# Reading a nanobody interface on a group II intron maturase domain

A tryptophan on a helix, with arginine, lysine and small hydrophobic residues nearby, is the landmark of this site. The target is a group II intron maturase-specific domain-containing protein from Bacillales, possibly just one domain of it, and the binder is a nanobody. All structures and binding outcomes here are computed predictions, not assay measurements.

Target: MRSIRGKIKEVTAPRNRLYWSMGKMVAELNPMIRGWRNYYRLDPFSGNILRKIDVYVRVRLMLFWNKKHRKRNKHGKMRVIARIAKWSGLQRVAIG

Starting nanobody: QVQLQESGGGLVQAGGSLRLSCAASGRIFSIEMLGWFRQAPGKEREFVAAIDLSEGHTYDADSVKGRFAISRDNAKNTVYLQMNSLKPEDTAVYYCAAEVVLRSGGSLREEFYWGQGTQVTVSS

Predicted complex (target, then binder):
Amino acid sequence: MRSIRGKIKEVTAPRNRLYWSMGKMVAELNPMIRGWRNYYRLDPFSGNILRKIDVYVRVRLMLFWNKKHRKRNKHGKMRVIARIAKWSGLQRVAIG
Amino acid sequence: QVQLQESGGGLVQAGGSLRLSCAASGRIFSIEMLGWFRQAPGKEREFVAAIDLSEGHTYDADSVKGRFAISRDNAKNTVYLQMNSLKPEDTAVYYCAAEVVLRSGGSLREEFYWGQGTQVTVSS
């Protein structure tokens, strides 16, 4: 499946990418996110869908973080992981 | 409104130690999270360590595991980054970052701030 969520999962889920920093993961996602943001920018009816995509990105980044740190018992809540991702430059699909 | 002041950077030999500090000042209702990022020449800014003050947990990057420790001063809006066993690869500008809550017009809002950065240079 090549849906938007499927593409996000393909980037974030492979276990052989667990050695990536959050910054590297964000850098791989951002071109895709900017593309979707630009594609939907003029569509006033897509706002709720785009916000759900941004939520899904944060969920996938939380799963990535928790999986890479499981032996160190440094699991975090989605709010904290989202802040680290934001600080690492994560873009959003939904702007308004 | 809010200022982040880093200090403690400098030149150190490999294997040595430095302690960075970051003091947050201004009219702050509360601090949600304080942390450190670093940027080496020609590289992306990368996460180093953070403390989430709402839950009290610390977070660190794999690259500094066991060598760096983030802590806070209970009496002040200040965090420290103790850097031990420094390597030439740790050479970078280190930036303090904060997410704070401010009171504006009777409501609360979260705002994000970077410091100006402090240079850490580790010679071989």

Numbering runs sequentially along each chain, without an antibody scheme. The tryptophan is the target's Trp87. Every substitution is in the nanobody, and each mutant is built on and compared with the working design, meaning the best so far.

## L34P and E55I

Leu34 in CDR1 grazes the target's Trp87, and Glu55 in CDR2 grazes its Lys77. Put simply, the pair is predicted to make this binder stick much less tightly. No reliable pose emerges. Proline may disturb the backbone and isoleucine removes a charge, but their effects cannot be separated.

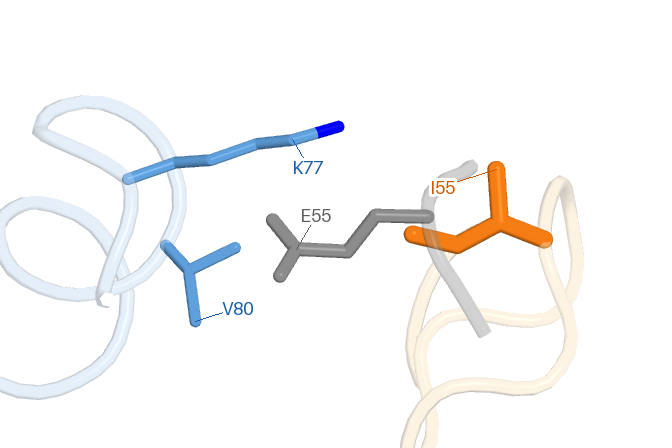
E55I near Lys77 and Val80, with the old side chain gray, the new one orange and target residues blue. Dashes in these pictures mark polar contacts in a single prediction; only those that persist from model to model count as bonds in the text.

## E55Y

Here only Glu55, the light contact with target Lys77, changes. The variant should bind less tightly than the working design. Its placement is uncertain, but an acid plausibly suits this positively charged surface better than a neutral ring.

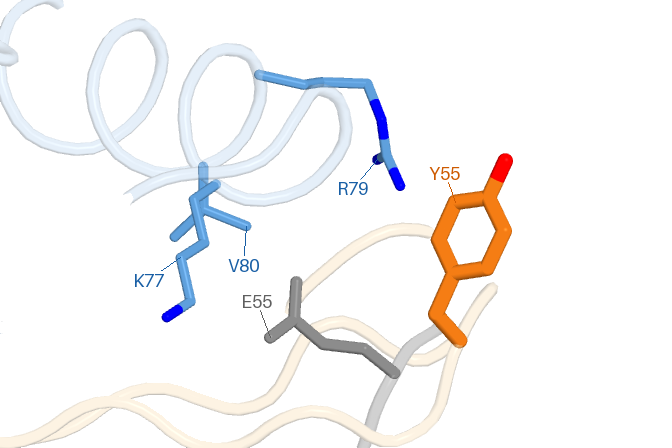
E55Y with the target's Lys77, Arg79 and Val80.

## M33Y and F112V

Met33 in CDR1 lies against the target's Val80, Arg83, Ile84 and Trp87, while Phe112 in CDR3 rests on Trp87. This mutant is modelled as a compromised binder. It has no dependable pose, and either the bulky tyrosine or the shorter valine could be responsible.

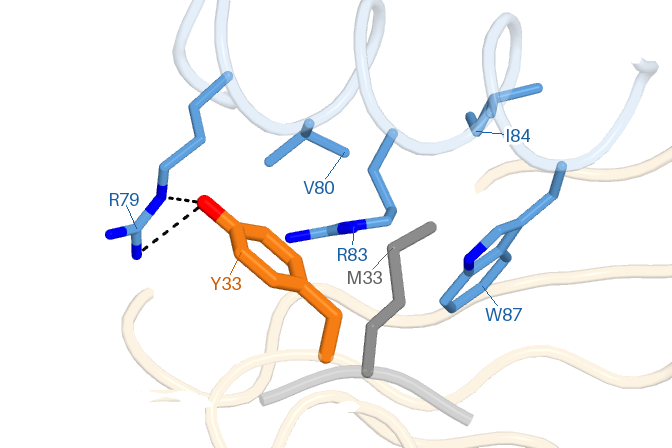
M33Y among the target's Arg79, Val80, Arg83, Ile84 and Trp87.

## M33A and E55D

These substitutions shorten Met33, on the target's hydrophobic patch, and Glu55, near its Lys77. The prediction is a looser grip. The complex is unresolved, though lost methionine packing is one possible cause.

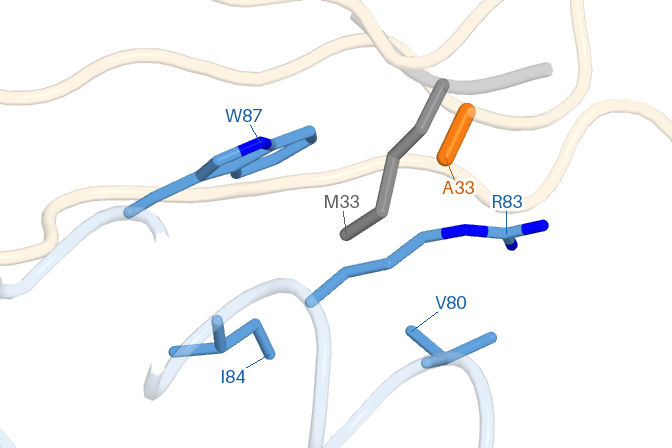
M33A with the target's Val80, Arg83, Ile84 and Trp87.

## L34R

Leu34, at the fringe of target Trp87, becomes arginine. This variant should bind more weakly than the working design. No clear pose results. This position usually points into a nanobody's core, where a charge would probably be unwelcome.

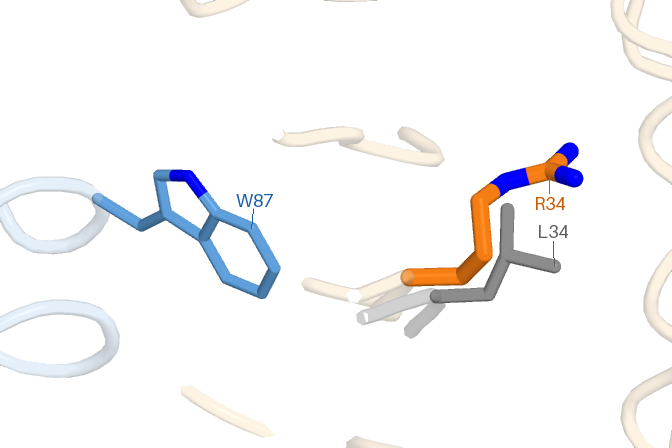
L34R near the target's Trp87.

## E55I and A97Q

Isoleucine again replaces Glu55 near target Lys77, and glutamine replaces Ala97, a CDR3 residue pressed against Trp87. The mutant comes out as a severely compromised binder in prediction. It cannot be placed reliably. Glutamine might crowd the tryptophan, but the lost acid could also matter.

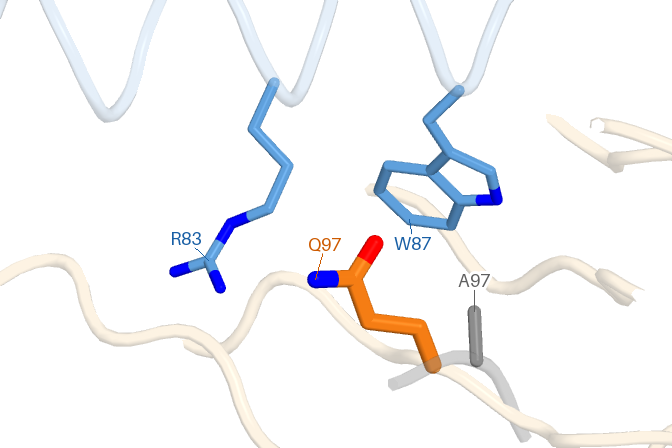
A97Q beside the target's Arg83 and Trp87.

## E55R and A98V

The charge of Glu55 is reversed near target Lys77, and Ala98 in CDR3, which skims Trp87, grows to valine. Together they are expected to loosen binding. With no trustworthy pose, repulsion between the new arginine and the lysine is only a guess.

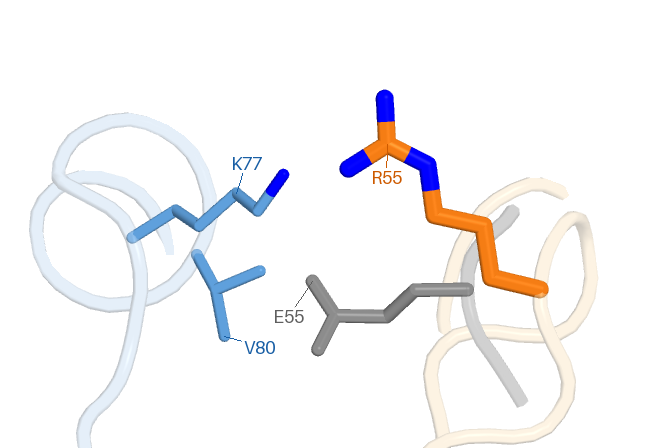
E55R near the target's Lys77 and Val80.

## F112D

Phe112 gives up the ring it lays against target Trp87 for a short acid. The variant should bind much more tightly, and it becomes the working design.

Asp112 forms salt bridges with the target's Arg83 and Lys86 and hydrogen-bonds to Trp87 while still lying against it. Elsewhere, binder Glu55 gains a salt bridge to Lys77, and binder Glu99 gains one to Arg79. The likely lesson is that this side of the tryptophan is polar: a carboxylate can satisfy neighbouring charges that phenylalanine cannot.

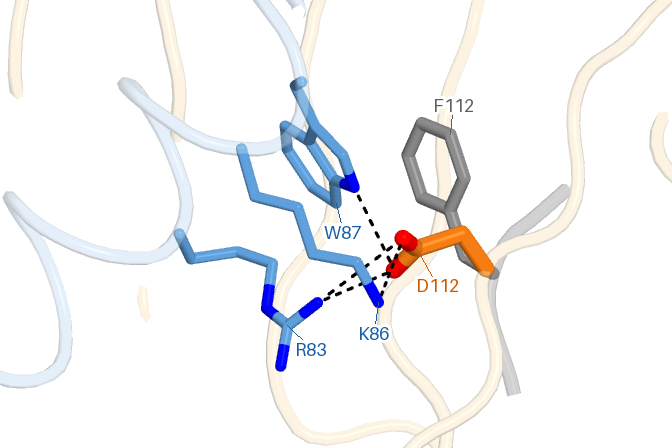
F112D with the target's Arg83, Lys86 and Trp87.

## D52N and D112Y

Asp52 in CDR2 pairs with target Arg79 and contacts Val80, while Asp112 engages Arg83, Lys86 and Trp87. The double mutant is computed to be a far poorer binder. No convincing pose remains, plausibly because two acids facing a basic surface disappear at once.

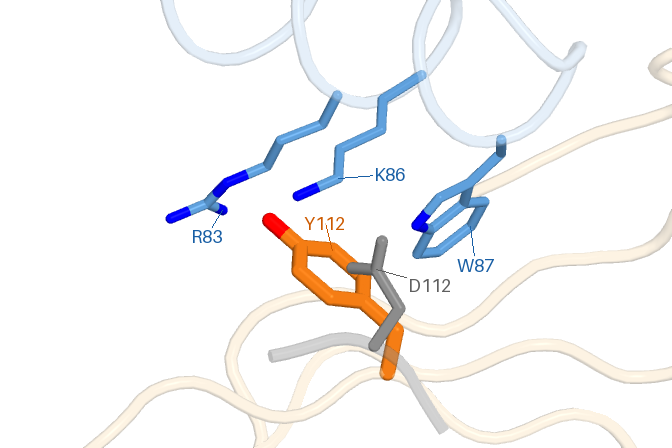
D112Y with the target's Arg83, Lys86 and Trp87.

## E99D and D112H

Glu99 in CDR3 bridges the target's Arg79 and Arg83. It is shortened, while histidine replaces Asp112 beside Arg83, Lys86 and Trp87. Predicted binding falls sharply. Asp99 keeps Arg83 but loses Arg79, and His112 merely leans on Lys86. The missing salt bridges probably matter, though this mutant cannot show which matter most.

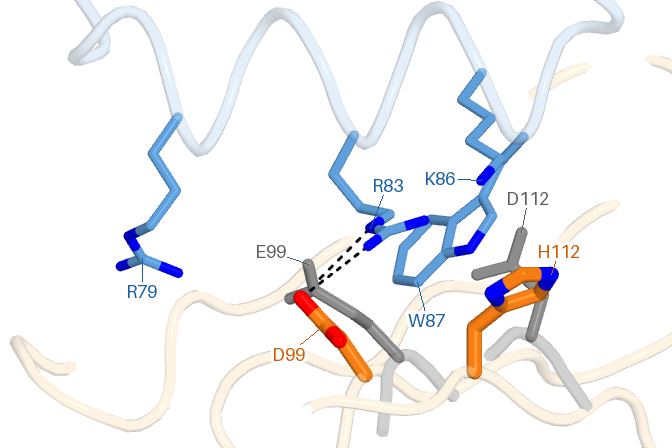
D112H and E99D with the target's Arg79, Arg83, Lys86 and Trp87.

## Y59F and E110L

Tyr59 in CDR2 covers the target's Trp65, Gly76, Val80 and Ile84, and Glu110 in CDR3 pairs with Arg83. This variant should bind far less tightly than the working design. Phe59 contacts Lys77 and Val80 instead, Leu110 hardly reaches Arg83, and binder Glu55 loses its bridge to Lys77. Both altered packing and lost charge could contribute.

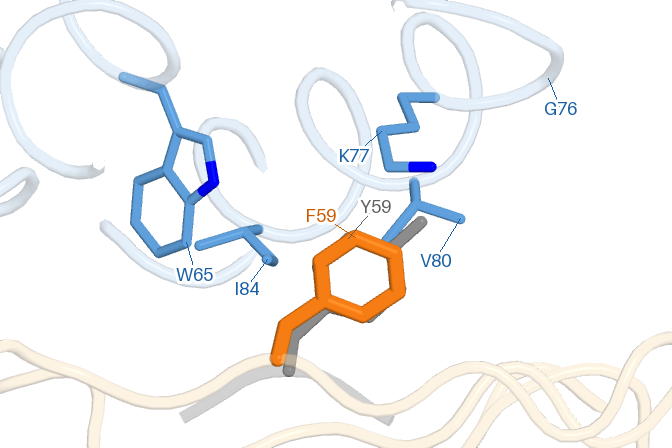
Y59F with the target's Trp65, Gly76, Lys77, Val80 and Ile84.

## L34M and E99D

Methionine replaces Leu34 at the edge of target Trp87, and aspartate replaces Glu99, the partner of Arg79 and Arg83. The mutant is modelled as an improved binder, so both substitutions are carried forward.

Met34 still only brushes Trp87, and Asp99 holds Arg83 alone. The binder's Lys65 also loses a like-charge contact with target Arg72, which may help. The contacts do not clearly explain the gain, and neither substitution can claim it alone.

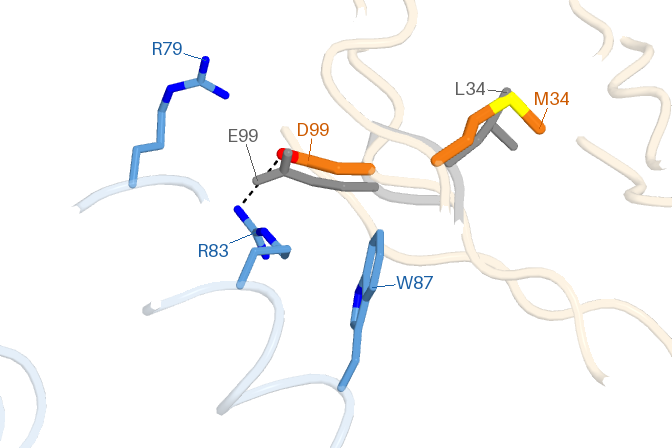
E99D and L34M with the target's Arg79, Arg83 and Trp87.

## M34V

Met34, in marginal contact with target Trp87, becomes a short, branched valine. This is predicted to make the binder stick less tightly. Val34 makes the same faint contact, so the cause may lie in the nanobody's internal packing.

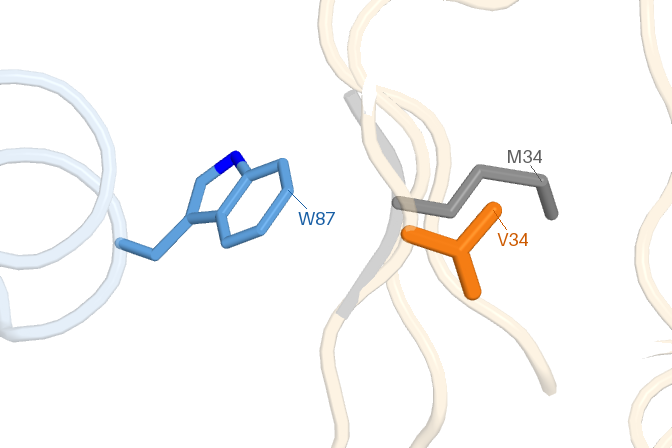
M34V near the target's Trp87.

## Y59R

Tyr59 now sits against the target's Trp65, Lys77 and Val80. The arginine variant should bind much more weakly than the working design. It yields no reliable pose. Arginine presumably fits the hydrophobic surface poorly and brings positive charge close to Lys77.

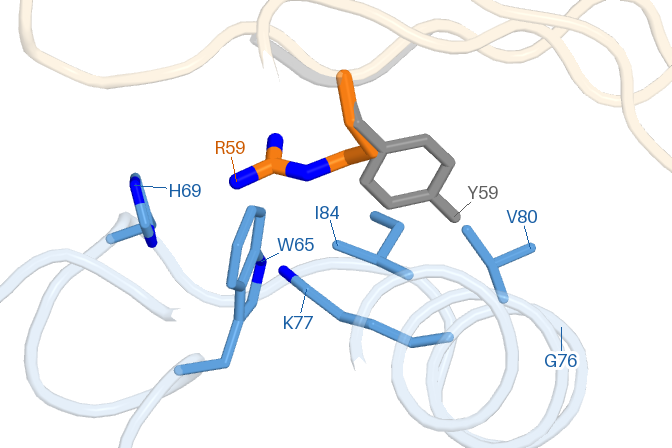
Y59R laid onto the earlier design's pose, with the target's Trp65, His69, Gly76, Lys77, Val80 and Ile84.

## S54D and D112R

Ser54 in CDR2 hydrogen-bonds to target Arg79, and Asp112 holds Arg83, Lys86 and Trp87. The computed result is a badly compromised binder. The pose shifts: Asp54 finds no stable partner, Arg112 keeps only packing against Trp87, and binder Met33 leaves Val80. Charge reversal at 112 is a reasonable suspect, although S54D may contribute.

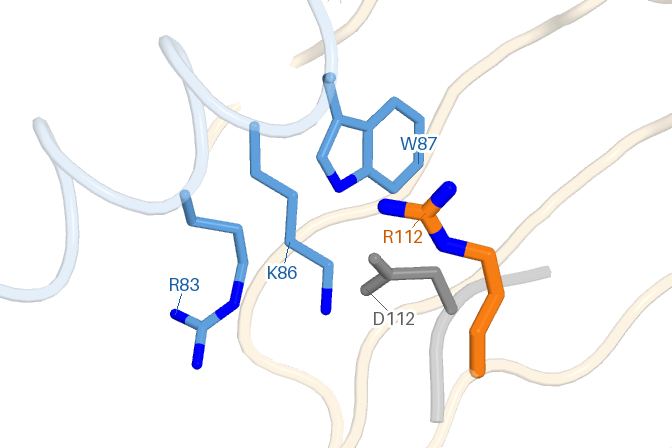
D112R with the target's Arg83, Lys86 and Trp87.

## D112H

This time histidine replaces Asp112, the partner of the target's Arg83, Lys86 and Trp87, with no other substitution. Predicted binding becomes far weaker. His112 only grazes Lys86 and Trp87, and a new hydrogen bond from binder Asp99 to Trp87 does not compensate. Polarity alone seems insufficient here, which points to the negative charge.

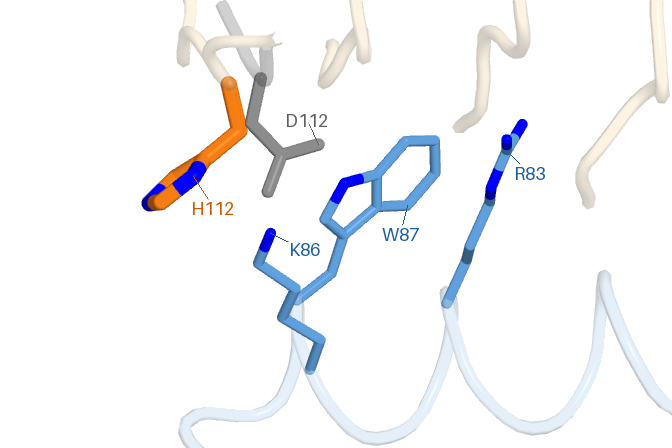
D112H with the target's Arg83, Lys86 and Trp87.

## M33A

Met33 spans the target's Val80, Arg83, Ile84 and Trp87. The alanine variant should bind less tightly than the working design. Ala33 retains just a slight touch on Trp87. Binder Ala50 and Tyr59 pick up contacts with Ile84, but apparently cannot replace the long, flexible side chain.

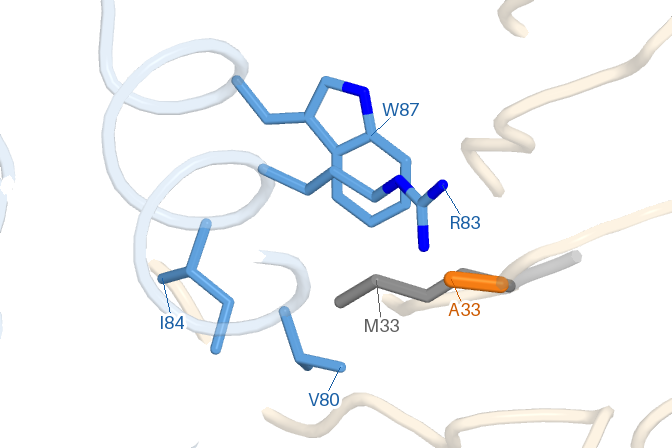
M33A with the target's Val80, Arg83, Ile84 and Trp87.

## What this target wants

The best design carries L34M, E99D and F112D. It is predicted to bind far better than the starting nanobody, with moderate confidence in the modelled interface.

Final nanobody: QVQLQESGGGLVQAGGSLRLSCAASGRIFSIEMMGWFRQAPGKEREFVAAIDLSEGHTYDADSVKGRFAISRDNAKNTVYLQMNSLKPEDTAVYYCAADVVLRSGGSLREEDYWGQGTQVTVSS

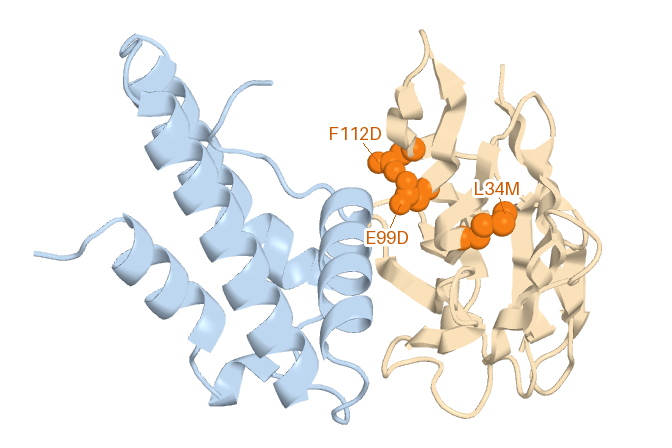
The final complex, with the target pale blue, the binder pale orange and side chains that differ from the start as orange spheres.

The predictions favor hydrophobic cover for the target's Trp65, Val80, Ile84 and Trp87. On the binder, Met33 and Tyr59 supply it, along with the small Ala97 and the framework aromatics Phe37, Phe47 and Trp114, though those three are never varied.

Around that patch, they favor acids facing the target's basic residues. The clearest case is binder Asp112, which meets Arg83, Lys86 and Trp87 together. Binder Asp99 and Glu110 also pair with Arg83, Asp62 with Lys68, and Asp52 with Arg79, to which Ser54 adds a hydrogen bond. Glu55 is worth keeping, as no mutant replacing it improves predicted binding, and methionine is the favored choice at 34, alongside Asp99.

The predictions argue against removing the charge at 112, trimming Met33, shortening Met34 to valine, or putting arginine at 34 or 59.